The target was a YhcH/YjgK/YiaL family protein from Pseudomonadota, and the sequence shown may be one domain of it.

Target sequence: MFSAYLKDTQAWDRVLDNPIWRTSLQWLAQCTADTELGDYPLGAPGWFANVHTYATQPEPQCIWESHAATVDVQYVIAGAEGIRWAPVLLLGAPLRHIEGRDRIEWRAPAQATTLLTMRAGMFAVFLAGEGHCPMIALDGATAIRKAVVKIPKSLLSGSVA
Starting binder, a minibinder of 78 residues: GKNKIDYRKFWKEFEKVIAEVAEKLGDDVGIMIKISNEKEDGKPRIRVRVEKADDDVDDEDLEELEDKLEKILEKYRR

Computed backbone of the complex, before any changes:
């Protein structure tokens, strides 16, 4: 897991330092509250951005998930949310594998987990296999505009995946 | 495309609906509300998804909420 403000280039450019990262983050930097909802291909199968919106909700109703072969770059365009993170070793037995998607859903970890307080202009990278639980209301339910870049871990050979 | 949404106006009304739900049903009631562009028969379509995380929520309330949000989307469709 890695998180920074997208405009704080010095915080991330030496860690996320290949063309896949650069293209993905540069695409996110163009997002506004007016960006059309939907999928945007970024140059290879399985490498795309999705723009959507949702209401944040109480943490007990939020779903823990992981992706076995996909890296997530989650970016807050507008609004705020909590995102929980857990390393692979804290994930117990899965609840379900979502058919036709690279998505496993989990019970909340029994141990304490990291809470990321995500605000507009922040991004977080969740590596393949890492647990994350987005959509968490910080100060009551609010709308959030979200972009997520999906990166097949195979595109990151010899890099962070 | 032709089916653009005035997202700024939709967003403001969406915020009001979220506040109304919290006031009526309480802060601890699990209702998932997500709005995304999904394909149907190969064509893009804006979809409203309203699902309960808690059996305490009446299905009729979810249907009314979904209908309300769809009407707001249609109001701001170009």
């Amino acid at each position: 897991m890695f998180s920074a403000y997208l405009k704080d280039t010095q915080a991330w450019d030496r860690v996320l330092d290949n063309p896949i990262w650069r293209t993905s983050l540069q695409w996110l930097a163009q997002c506004t509250a007016d960006t059309e909802l939907g999928d945007y291909p970024l140059g290879a199968p399985g490498w795309f951005a999705n723009v959507h919106t949702y209401a944040t909700q109480p943490e007990p109703q939020c779903i823990w998930e992981s992706h076995a072969a996909t890296v997530d770059v989650q970016y807050v365009i507008a609004g705020a949310e909590g995102i929980r993170w857990a390393p692979v070793l804290l994930l117990g037995a899965p609840l379900r594998h979502i058919e036709g998607r690279d998505r496993i859903e989990w019970r909340a970890p029994a141990q304490a987990t990291t809470l990321l307080t995500m605000r507009a202009g922040m991004f977080a990278v969740f590596l393949a296999g890492e647990g994350h639980c987005p959509m968490i209301a910080l100060d009551g339910a609010t709308a959030i505009r979200k972009a997520v870049v999906k990166i097949p871990k195979s595109l990151l050979s010899g890099s962070v995946a | 495309g032709k089916n653009k949404i005035d997202y700024r106006k939709f967003w403001k009304e969406f915020e009001k609906v979220i506040a109304e739900v919290a006031e009526k049903l309480g802060d601890d009631v699990g209702i998932m509300i997500k709005i995304s562009n999904e394909k149907e028969d190969g064509k893009p379509r804006i979809r409203v998804r309203v699902e309960k995380a808690d059996d305490d929520v009446d299905d009729e309330d979810l249907e009314e909420l979904e209908d309300k949000l769809e009407k707001i989307l249609e109001k701001y469709r170009r």

All structures and binding outcomes described here were predicted from modeled complexes of target and binder; none was measured.

The first mutant carried E15D, V29K, I33L and S36G. Our model suggested that these edits together greatly hindered recognition of the target, so the starting design remained the incumbent. In that design, binder Glu15 on helix 1 used its side chain to hydrogen-bond the backbone of target Ala143. Ile33, on the first strand, paired backbone to backbone with target Ala55 and packed against it. Val29 and Ser36 made only slight contacts. The mutant had no reliable modeled placement, so its new contacts could not be read. Shortening Glu15 may have cost reach, but the four edits were not separated.

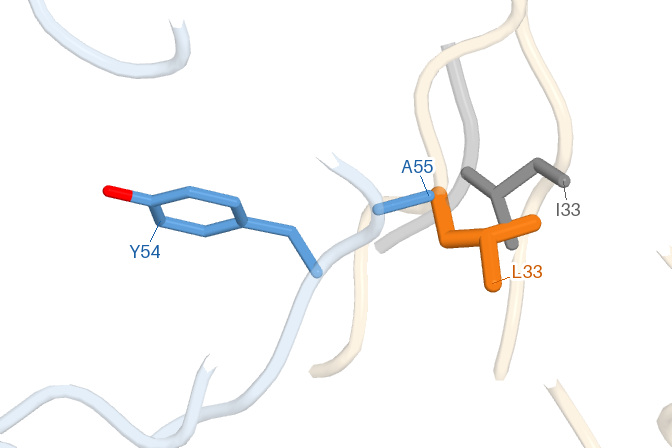
Close-up of I33L, with the variant laid onto the earlier design's pose, showing the old side chain in gray, the new one in orange and target residues Tyr54 and Ala55 in blue. Here and below, any dashes link polar atoms that lie close in one sampled model; the discussion ignores those that don't recur across predictions.

The next mutant combined K4L, R8L, I18V and I35V. Note: this set was expected to weaken the complex with the target severely, and the incumbent was kept. Lys4, in the loop before helix 1, had lain against target Glu36, and Arg8 on the helix had formed a salt bridge with target Asp34. Ile18 had packed on Ala55, Ala141, Thr142 and Ala143 of the target, while Ile35 had paired with target Thr53 through its backbone. No trustworthy pose emerged for the mutant. Two positive charges facing target acids were replaced by neutral leucines, a plausible reason for the loss, although the valines came with them.

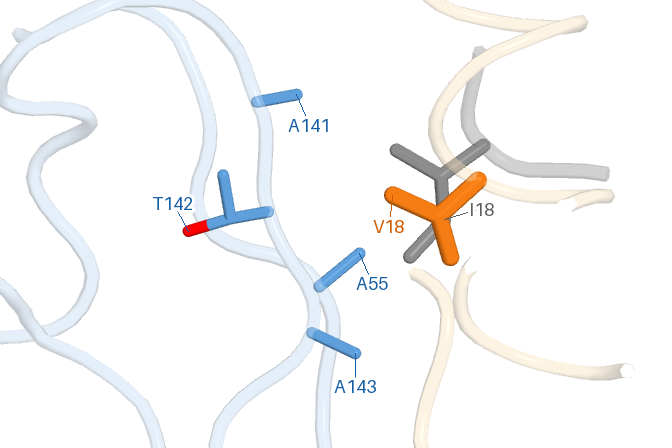
Close-up of I18V with target residues Ala55, Ala141, Thr142 and Ala143.

Variant V29Y, scored against the target: no appreciable change in predicted affinity. The edit was not carried forward. Val29 sat in the loop leading to strand 1, where it lightly touched target Pro58; Tyr29 instead lightly touched target Gln61. Elsewhere, binder Phe14 lost its packing on target Ala55. The weak contact before and after was consistent with a position that contributed little.

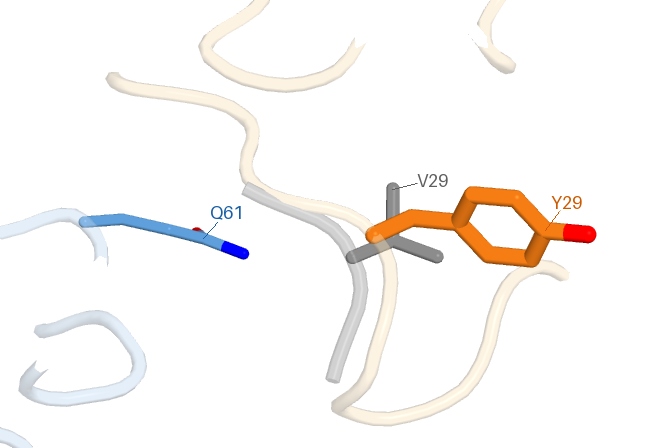
Close-up of V29Y with target residue Gln61.

The following mutant held I18V, D28E, I31L and M32F. On this prediction, the four edits would make binding no different, and the incumbent stood. Val18 still packed on target Ala55, Ala141 and Thr142, though no longer on Ala143. The backbone hydrogen bond from Asp28 to target Gln61 gave way to light contact by Glu28 with Pro58 and Gln61. Leu31 touched target Gln57 as slightly as Ile31 had, and Phe32 gained packing on target Met135. Hydrogen bonds from Tyr7 to target Glu36 and from Glu15 to the Ala143 backbone disappeared, as did the packing of Phe14 on Ala55. The new hydrophobic contact at position 32 may have offset some of these losses.

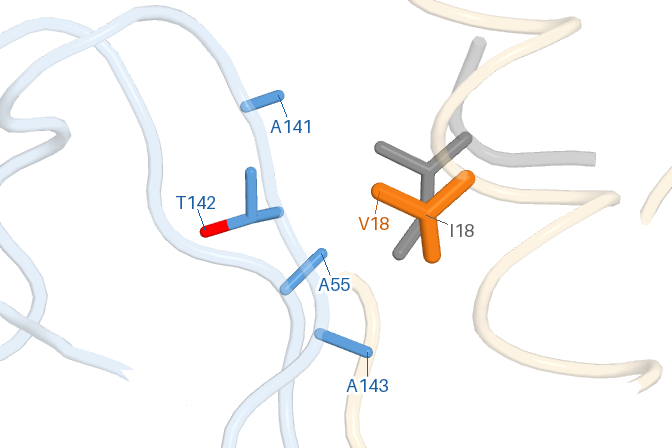
Close-up of I18V with target residues Ala55, Ala141, Thr142 and Ala143.

Our model suggested that D27E did not noticeably affect recognition of the target; the incumbent was unchanged. Both acids, in the loop before strand 1, only grazed target Pro58. The edit kept the negative charge and added little length, which fits the flat outcome.

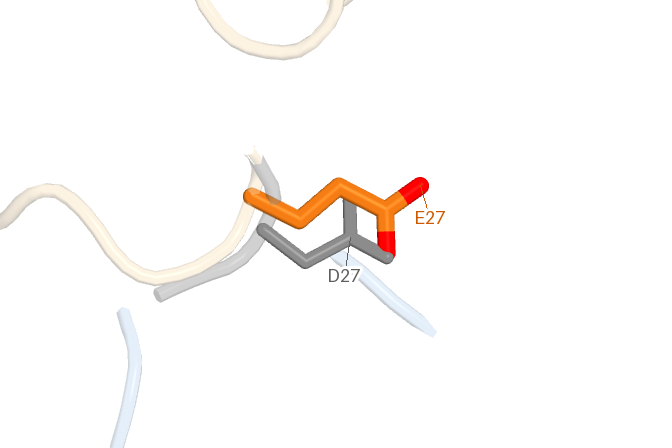
Close-up of D27E, where no target residue was close enough to be drawn.

Note: I18F was expected to weaken the complex with the target, and the edit was dropped. Ile18 had filled a patch made by target Ala55, Ala141, Thr142 and Ala143; Phe18 held no steady contact with the target. The binder shifted, placing Trp11 on target Tyr54 and Ala55 and Met32 on target Ile63. In exchange, it lost the hydrogen bond from Tyr7 to Glu36, the salt bridge from Arg8 to Asp34 and the packing of Trp11 on Arg145. The larger aromatic ring was probably too bulky for this patch.

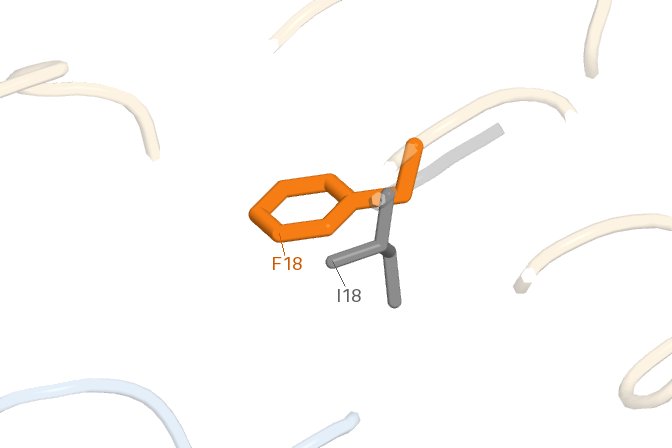
Close-up of I18F, with the old binder laid onto the new pose and no target residue close enough to be drawn.

Variant K4R plus Y7W, scored against the target: a predicted gain in affinity. This mutant became the incumbent, with both edits carried forward. Arg4 formed a salt bridge with target Glu36, where Lys4 had only packed. Trp7, on the first turns of helix 1, kept the hydrogen bond to Glu36 and the packing on target Leu37. The chemistry suited a site offering an acid beside a hydrophobic residue, but the contribution of each edit remained unknown.

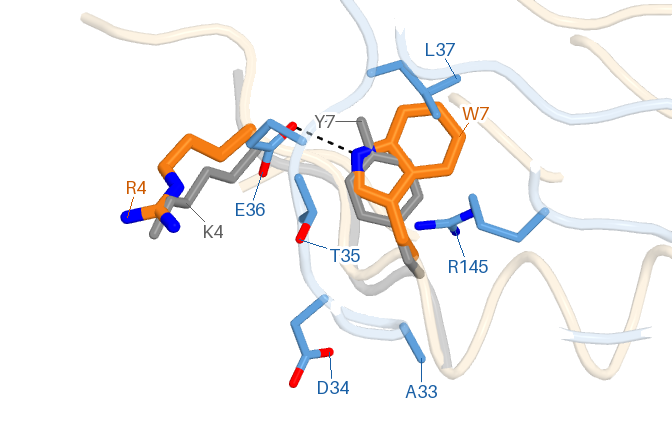
Close-up of Y7W and K4R with target residues Ala33, Asp34, Thr35, Glu36, Leu37 and Arg145.

Upon that background came W7Q, D28I, V29L and I33Y. On this prediction, the combination would make binding much weaker, and the incumbent held. Trp7 had bonded to target Glu36 and covered Leu37, and Ile33 had paired with and packed on target Ala55; Asp28 and Val29 had merely brushed Pro58. The mutant could not be placed dependably. Gln7 would have removed an aromatic surface and Tyr33 would have added bulk beside a small alanine, so either could have contributed.

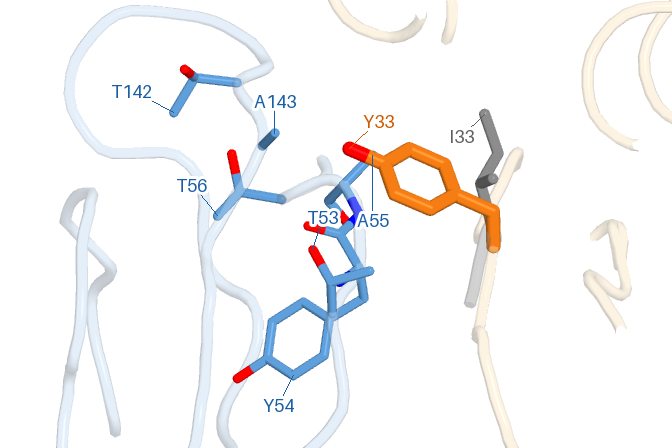
Close-up of I33Y, with the variant laid onto the earlier design's pose and target residues Thr53, Tyr54, Ala55, Thr56, Thr142 and Ala143.

Our model suggested that M32V hindered recognition of the target, and Met32 was retained. On strand 1, Met32 had made a hydrogen bond through its backbone to target Gln57; Val32 only skimmed Gln57 and Met135. The hydrogen bond from Trp7 to Glu36, the salt bridge from Arg8 to Asp34 and the packing of Phe14 on Ala55 were also lost. The smaller side chain may have supported this edge of the interface less well.

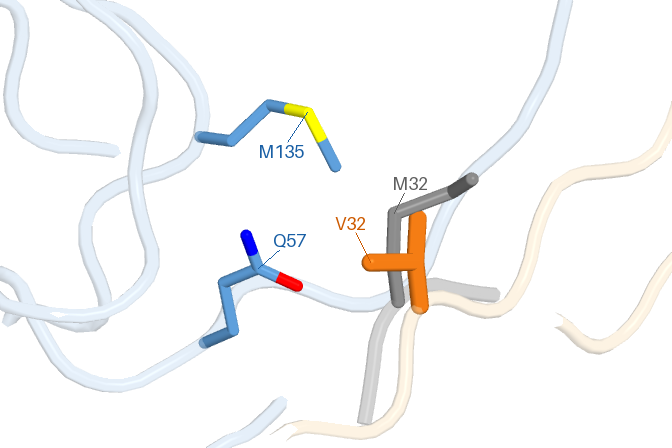
Close-up of M32V with target residues Gln57 and Met135.

The next mutant brought E15D, N37T, A53I and D54N. Note: these edits were expected to weaken the complex with the target by a wide margin, and none was kept. Glu15 had hydrogen-bonded target Thr142 and the backbone of Ala143. Asn37, at the end of strand 1, had used its side chain to hydrogen-bond the backbone of target Leu37. Ala53, in a later loop, had packed on target Gln61, which neighboring Asp54 scarcely reached. The model gave no dependable arrangement for the mutant. The shorter acid at position 15 may again have fallen short, though this remained unisolated.

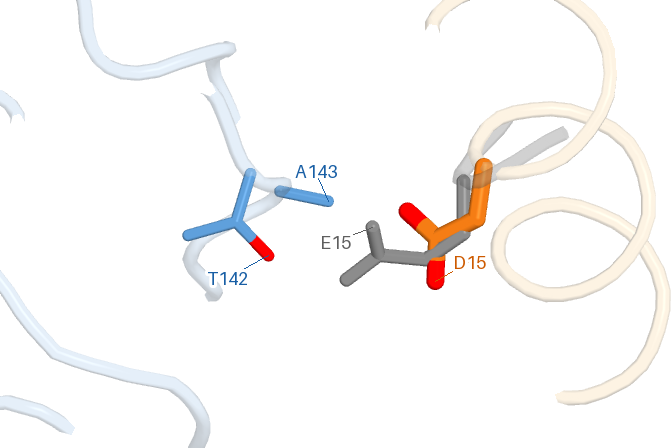
Close-up of E15D, with the variant laid onto the earlier design's pose and target residues Thr142 and Ala143.

Variant R4K plus D28P, scored against the target: a large predicted loss in affinity. The incumbent was retained. Lys4 lost the salt bridge that Arg4 had made with target Glu36, and Pro28 exchanged a slight contact with Pro58 for one with Gln61. The whole pose moved: Trp7 packed on target Thr53 and Trp11 on Tyr54 and Ala55. The hydrogen bond from Trp7 to Glu36, the salt bridge from Arg8 to Asp34 and the contact of Trp11 with Ile144 were gone. Since lysine kept the positive charge, the rigidity of proline may have mattered, but the pair was not separated.

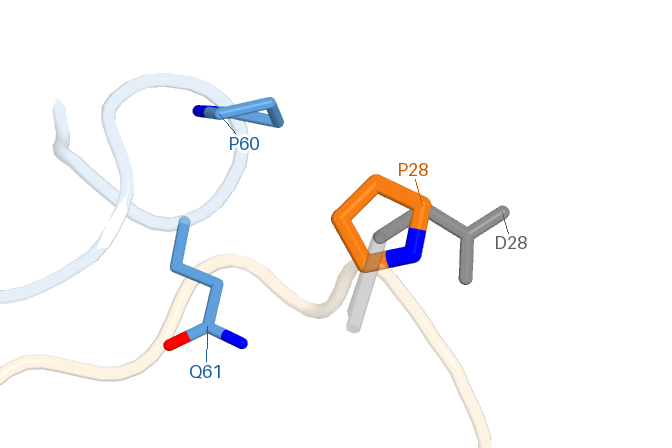
Close-up of D28P, with the old binder laid onto the new pose and target residues Pro60 and Gln61.

R4W, I31N, M32S and I33F followed as one set. On this prediction, they would make binding much weaker, leaving the incumbent in place. Arg4 had bridged target Glu36, Met32 had bonded to Gln57 through its backbone, and Ile33 had packed on Ala55; Ile31 had hardly met Gln57. The mutant's position on the target was too uncertain to interpret. Loss of positive charge opposite Glu36 was one likely cost among several.

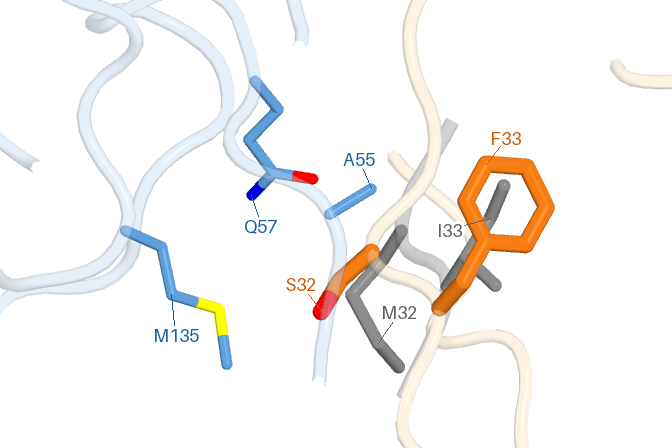
Close-up of I33F and M32S with target residues Ala55, Gln57 and Met135.

Our model suggested that I33S, made alone, greatly hindered recognition of the target; Ile33 stayed in the incumbent. Ser33 preserved the backbone pairing with target Ala55 but lost the packing. The side-chain hydrogen bond from Glu15 to the Ala143 backbone also vanished. The small, polar serine probably could not replace the hydrophobic contact of isoleucine.

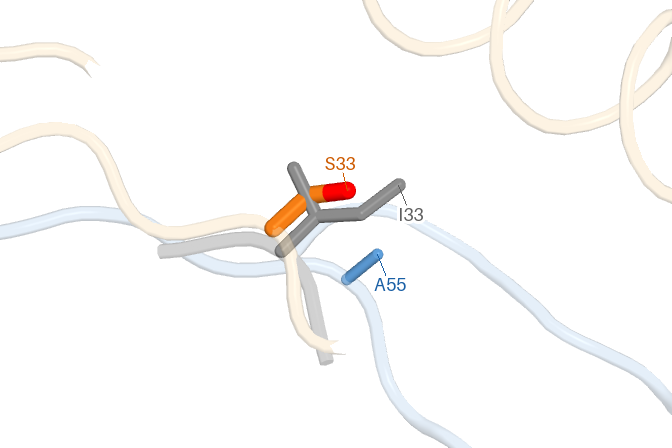
Close-up of I33S with target residue Ala55.

The same serine returned in a mutant with R8G, D28A, I33S and K34A. Note: the group was expected to weaken the complex with the target markedly, and the incumbent survived. Arg8 had held target Asp34 by a salt bridge, and Lys34 on strand 1 had packed on target His52 and Tyr54. Asp28 had lightly touched Pro58. The modeled complex was not reliable enough to show replacements. I33S had already been costly by itself, so the other edits could not be judged.

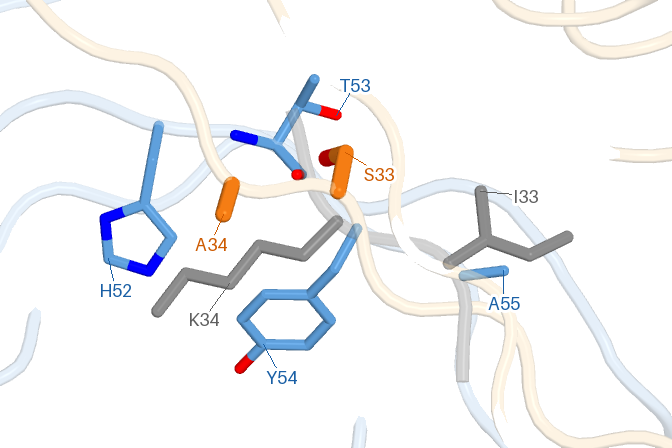
Close-up of I33S and K34A, with the variant laid onto the earlier design's pose and target residues His52, Thr53, Tyr54 and Ala55.

Variant S36T, scored against the target: a large predicted loss in affinity, and the edit was discarded. Both Ser36 and Thr36, on strand 1, only lightly touched target Leu37 and His52. The one listed loss was packing by the next binder residue, Asn37, on target Gly38. These contacts did not account for so large an effect.

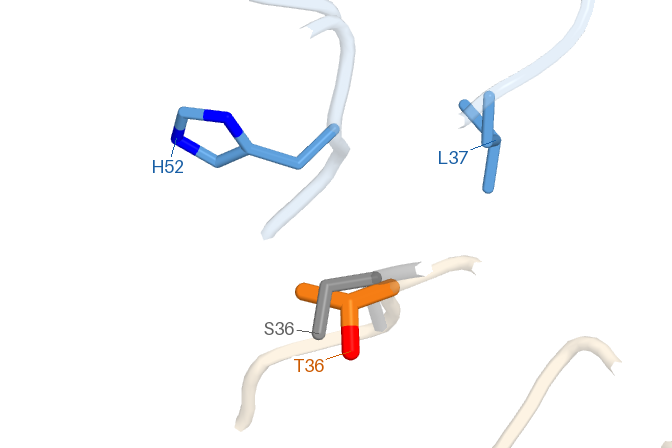
Close-up of S36T with target residues Leu37 and His52.

On this prediction, W11N would make binding stronger, and the mutant became the incumbent. Trp11, on helix 1, had packed on target Ala78, Ala143 and Ile144; Asn11 made only slight contact with Arg145. The gain came despite fewer contacts, which therefore did not explain it. The wide aromatic surface was evidently not required here in the model.

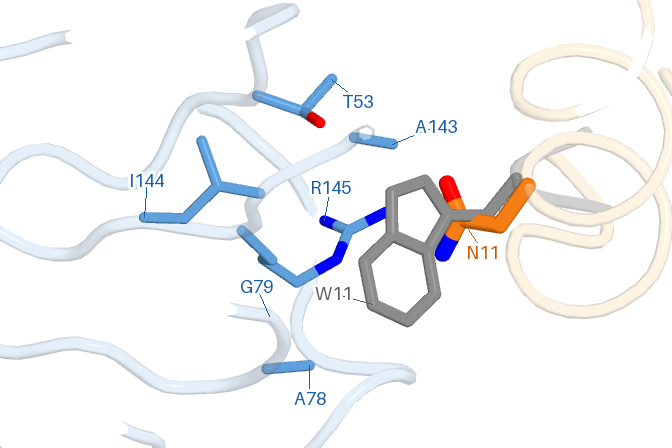
Close-up of W11N with target residues Thr53, Ala78, Gly79, Ala143, Ile144 and Arg145.

Another mutant joined F14P, E15F, I33Y and I35E. Our model suggested that this set greatly hindered recognition of the target, and the incumbent remained. Phe14 had packed on target Tyr54, Ala55 and Ala143, next to the hydrogen bonds of Glu15 with Thr142 and the Ala143 backbone. Ile35 had packed on Leu37 and Thr53 and paired with Thr53. No convincing pose was obtained. Proline commonly disrupts helices, and Glu35 would have put charge in a hydrophobic contact; either could have been harmful.

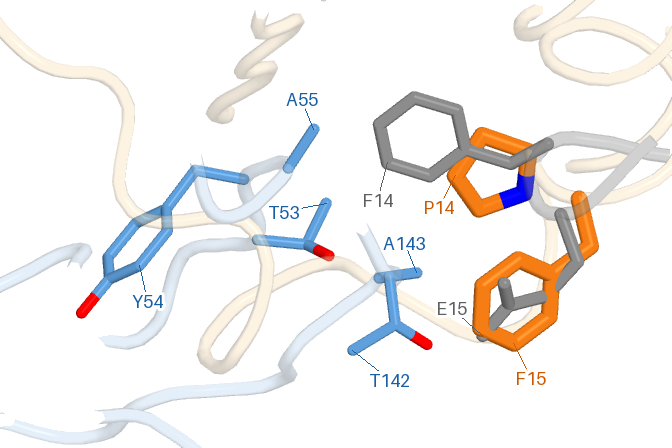
Close-up of E15F and F14P, with the variant laid onto the earlier design's pose and target residues Thr53, Tyr54, Ala55, Thr142 and Ala143.

The mutant with D27K, K34F, N37Q and A53T came next. Note: these edits were expected to strengthen the complex with the target, and all four entered the incumbent. Lys27 still only grazed target Pro58. Phe34 packed on the same His52 and Tyr54 as Lys34 had, while Gln37 kept the packing on Leu37 and Gly38 but not the hydrogen bond to the Leu37 backbone. Thr53 remained against Gln61, and Ile35 lost its packing on Leu37. An aromatic ring beside His52 and Tyr54 was a plausible benefit, though no edit was tested alone.

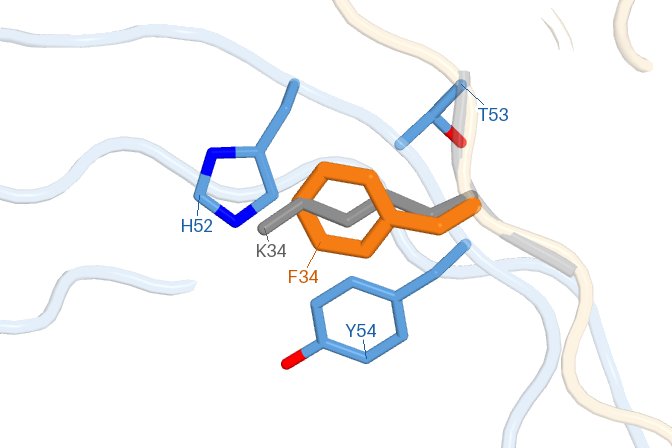
Close-up of K34F with target residues His52, Thr53 and Tyr54.

This last mutant was the best design overall, predicted to bind far better than the start. It carried K4R, Y7W, W11N, D27K, K34F, N37Q and A53T.

Final binder: GKNRIDWRKFNKEFEKVIAEVAEKLGKDVGIMIFISQEKEDGKPRIRVRVEKTDDDVDDEDLEELEDKLEKILEKYRR

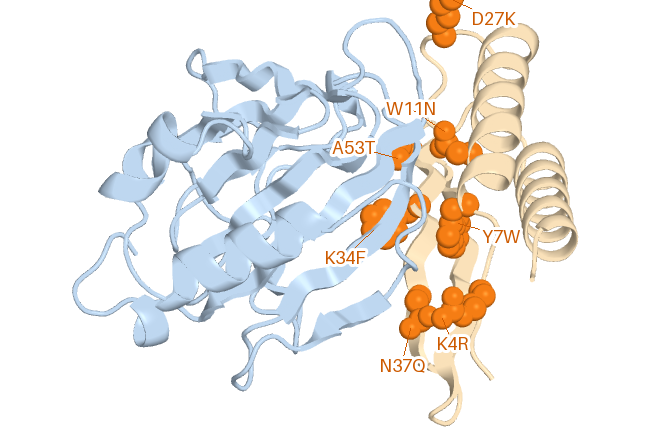
The whole final complex, with the target in pale blue, the binder in pale orange and the side chains that differ from the start as orange spheres.

The predictions favored a binder that met the target's acidic corner, Asp34 and Glu36, with positive charge at positions 4 and 8 and an aromatic residue able to hydrogen-bond at position 7. Arginine and tryptophan at 4 and 7 improved the design as a pair; neutral replacements at 4 and 8 appeared only in failing groups, so their separate costs stayed uncertain. Asp6 still lay near target Asp34, a like-charge pairing left untested.

The center of the site favored hydrophobic side chains of the right size. Isoleucine at 33 had the clearest support: serine alone was very costly, and leucine, tyrosine and phenylalanine appeared only in failing groups. At 18, phenylalanine alone was harmful, while valine was tolerated in one group and present in a failing one. Phe14 and Ile35 also supplied hydrophobic contact, and Glu15 bonded to Thr142 and the Ala143 backbone, but their replacements were never isolated.

Along the strand, serine was preferred to threonine at 36, for reasons the contacts did not reveal, and methionine to valine at 32. Phenylalanine at 34 and glutamine at 37 belonged to a successful group, without individual proof. Asparagine at 11 outperformed tryptophan, a caution against equating more contact with better binding. The loop at 27 and 29 tolerated the single edits tried, but proline at 28 accompanied a large loss and was best avoided until tested alone.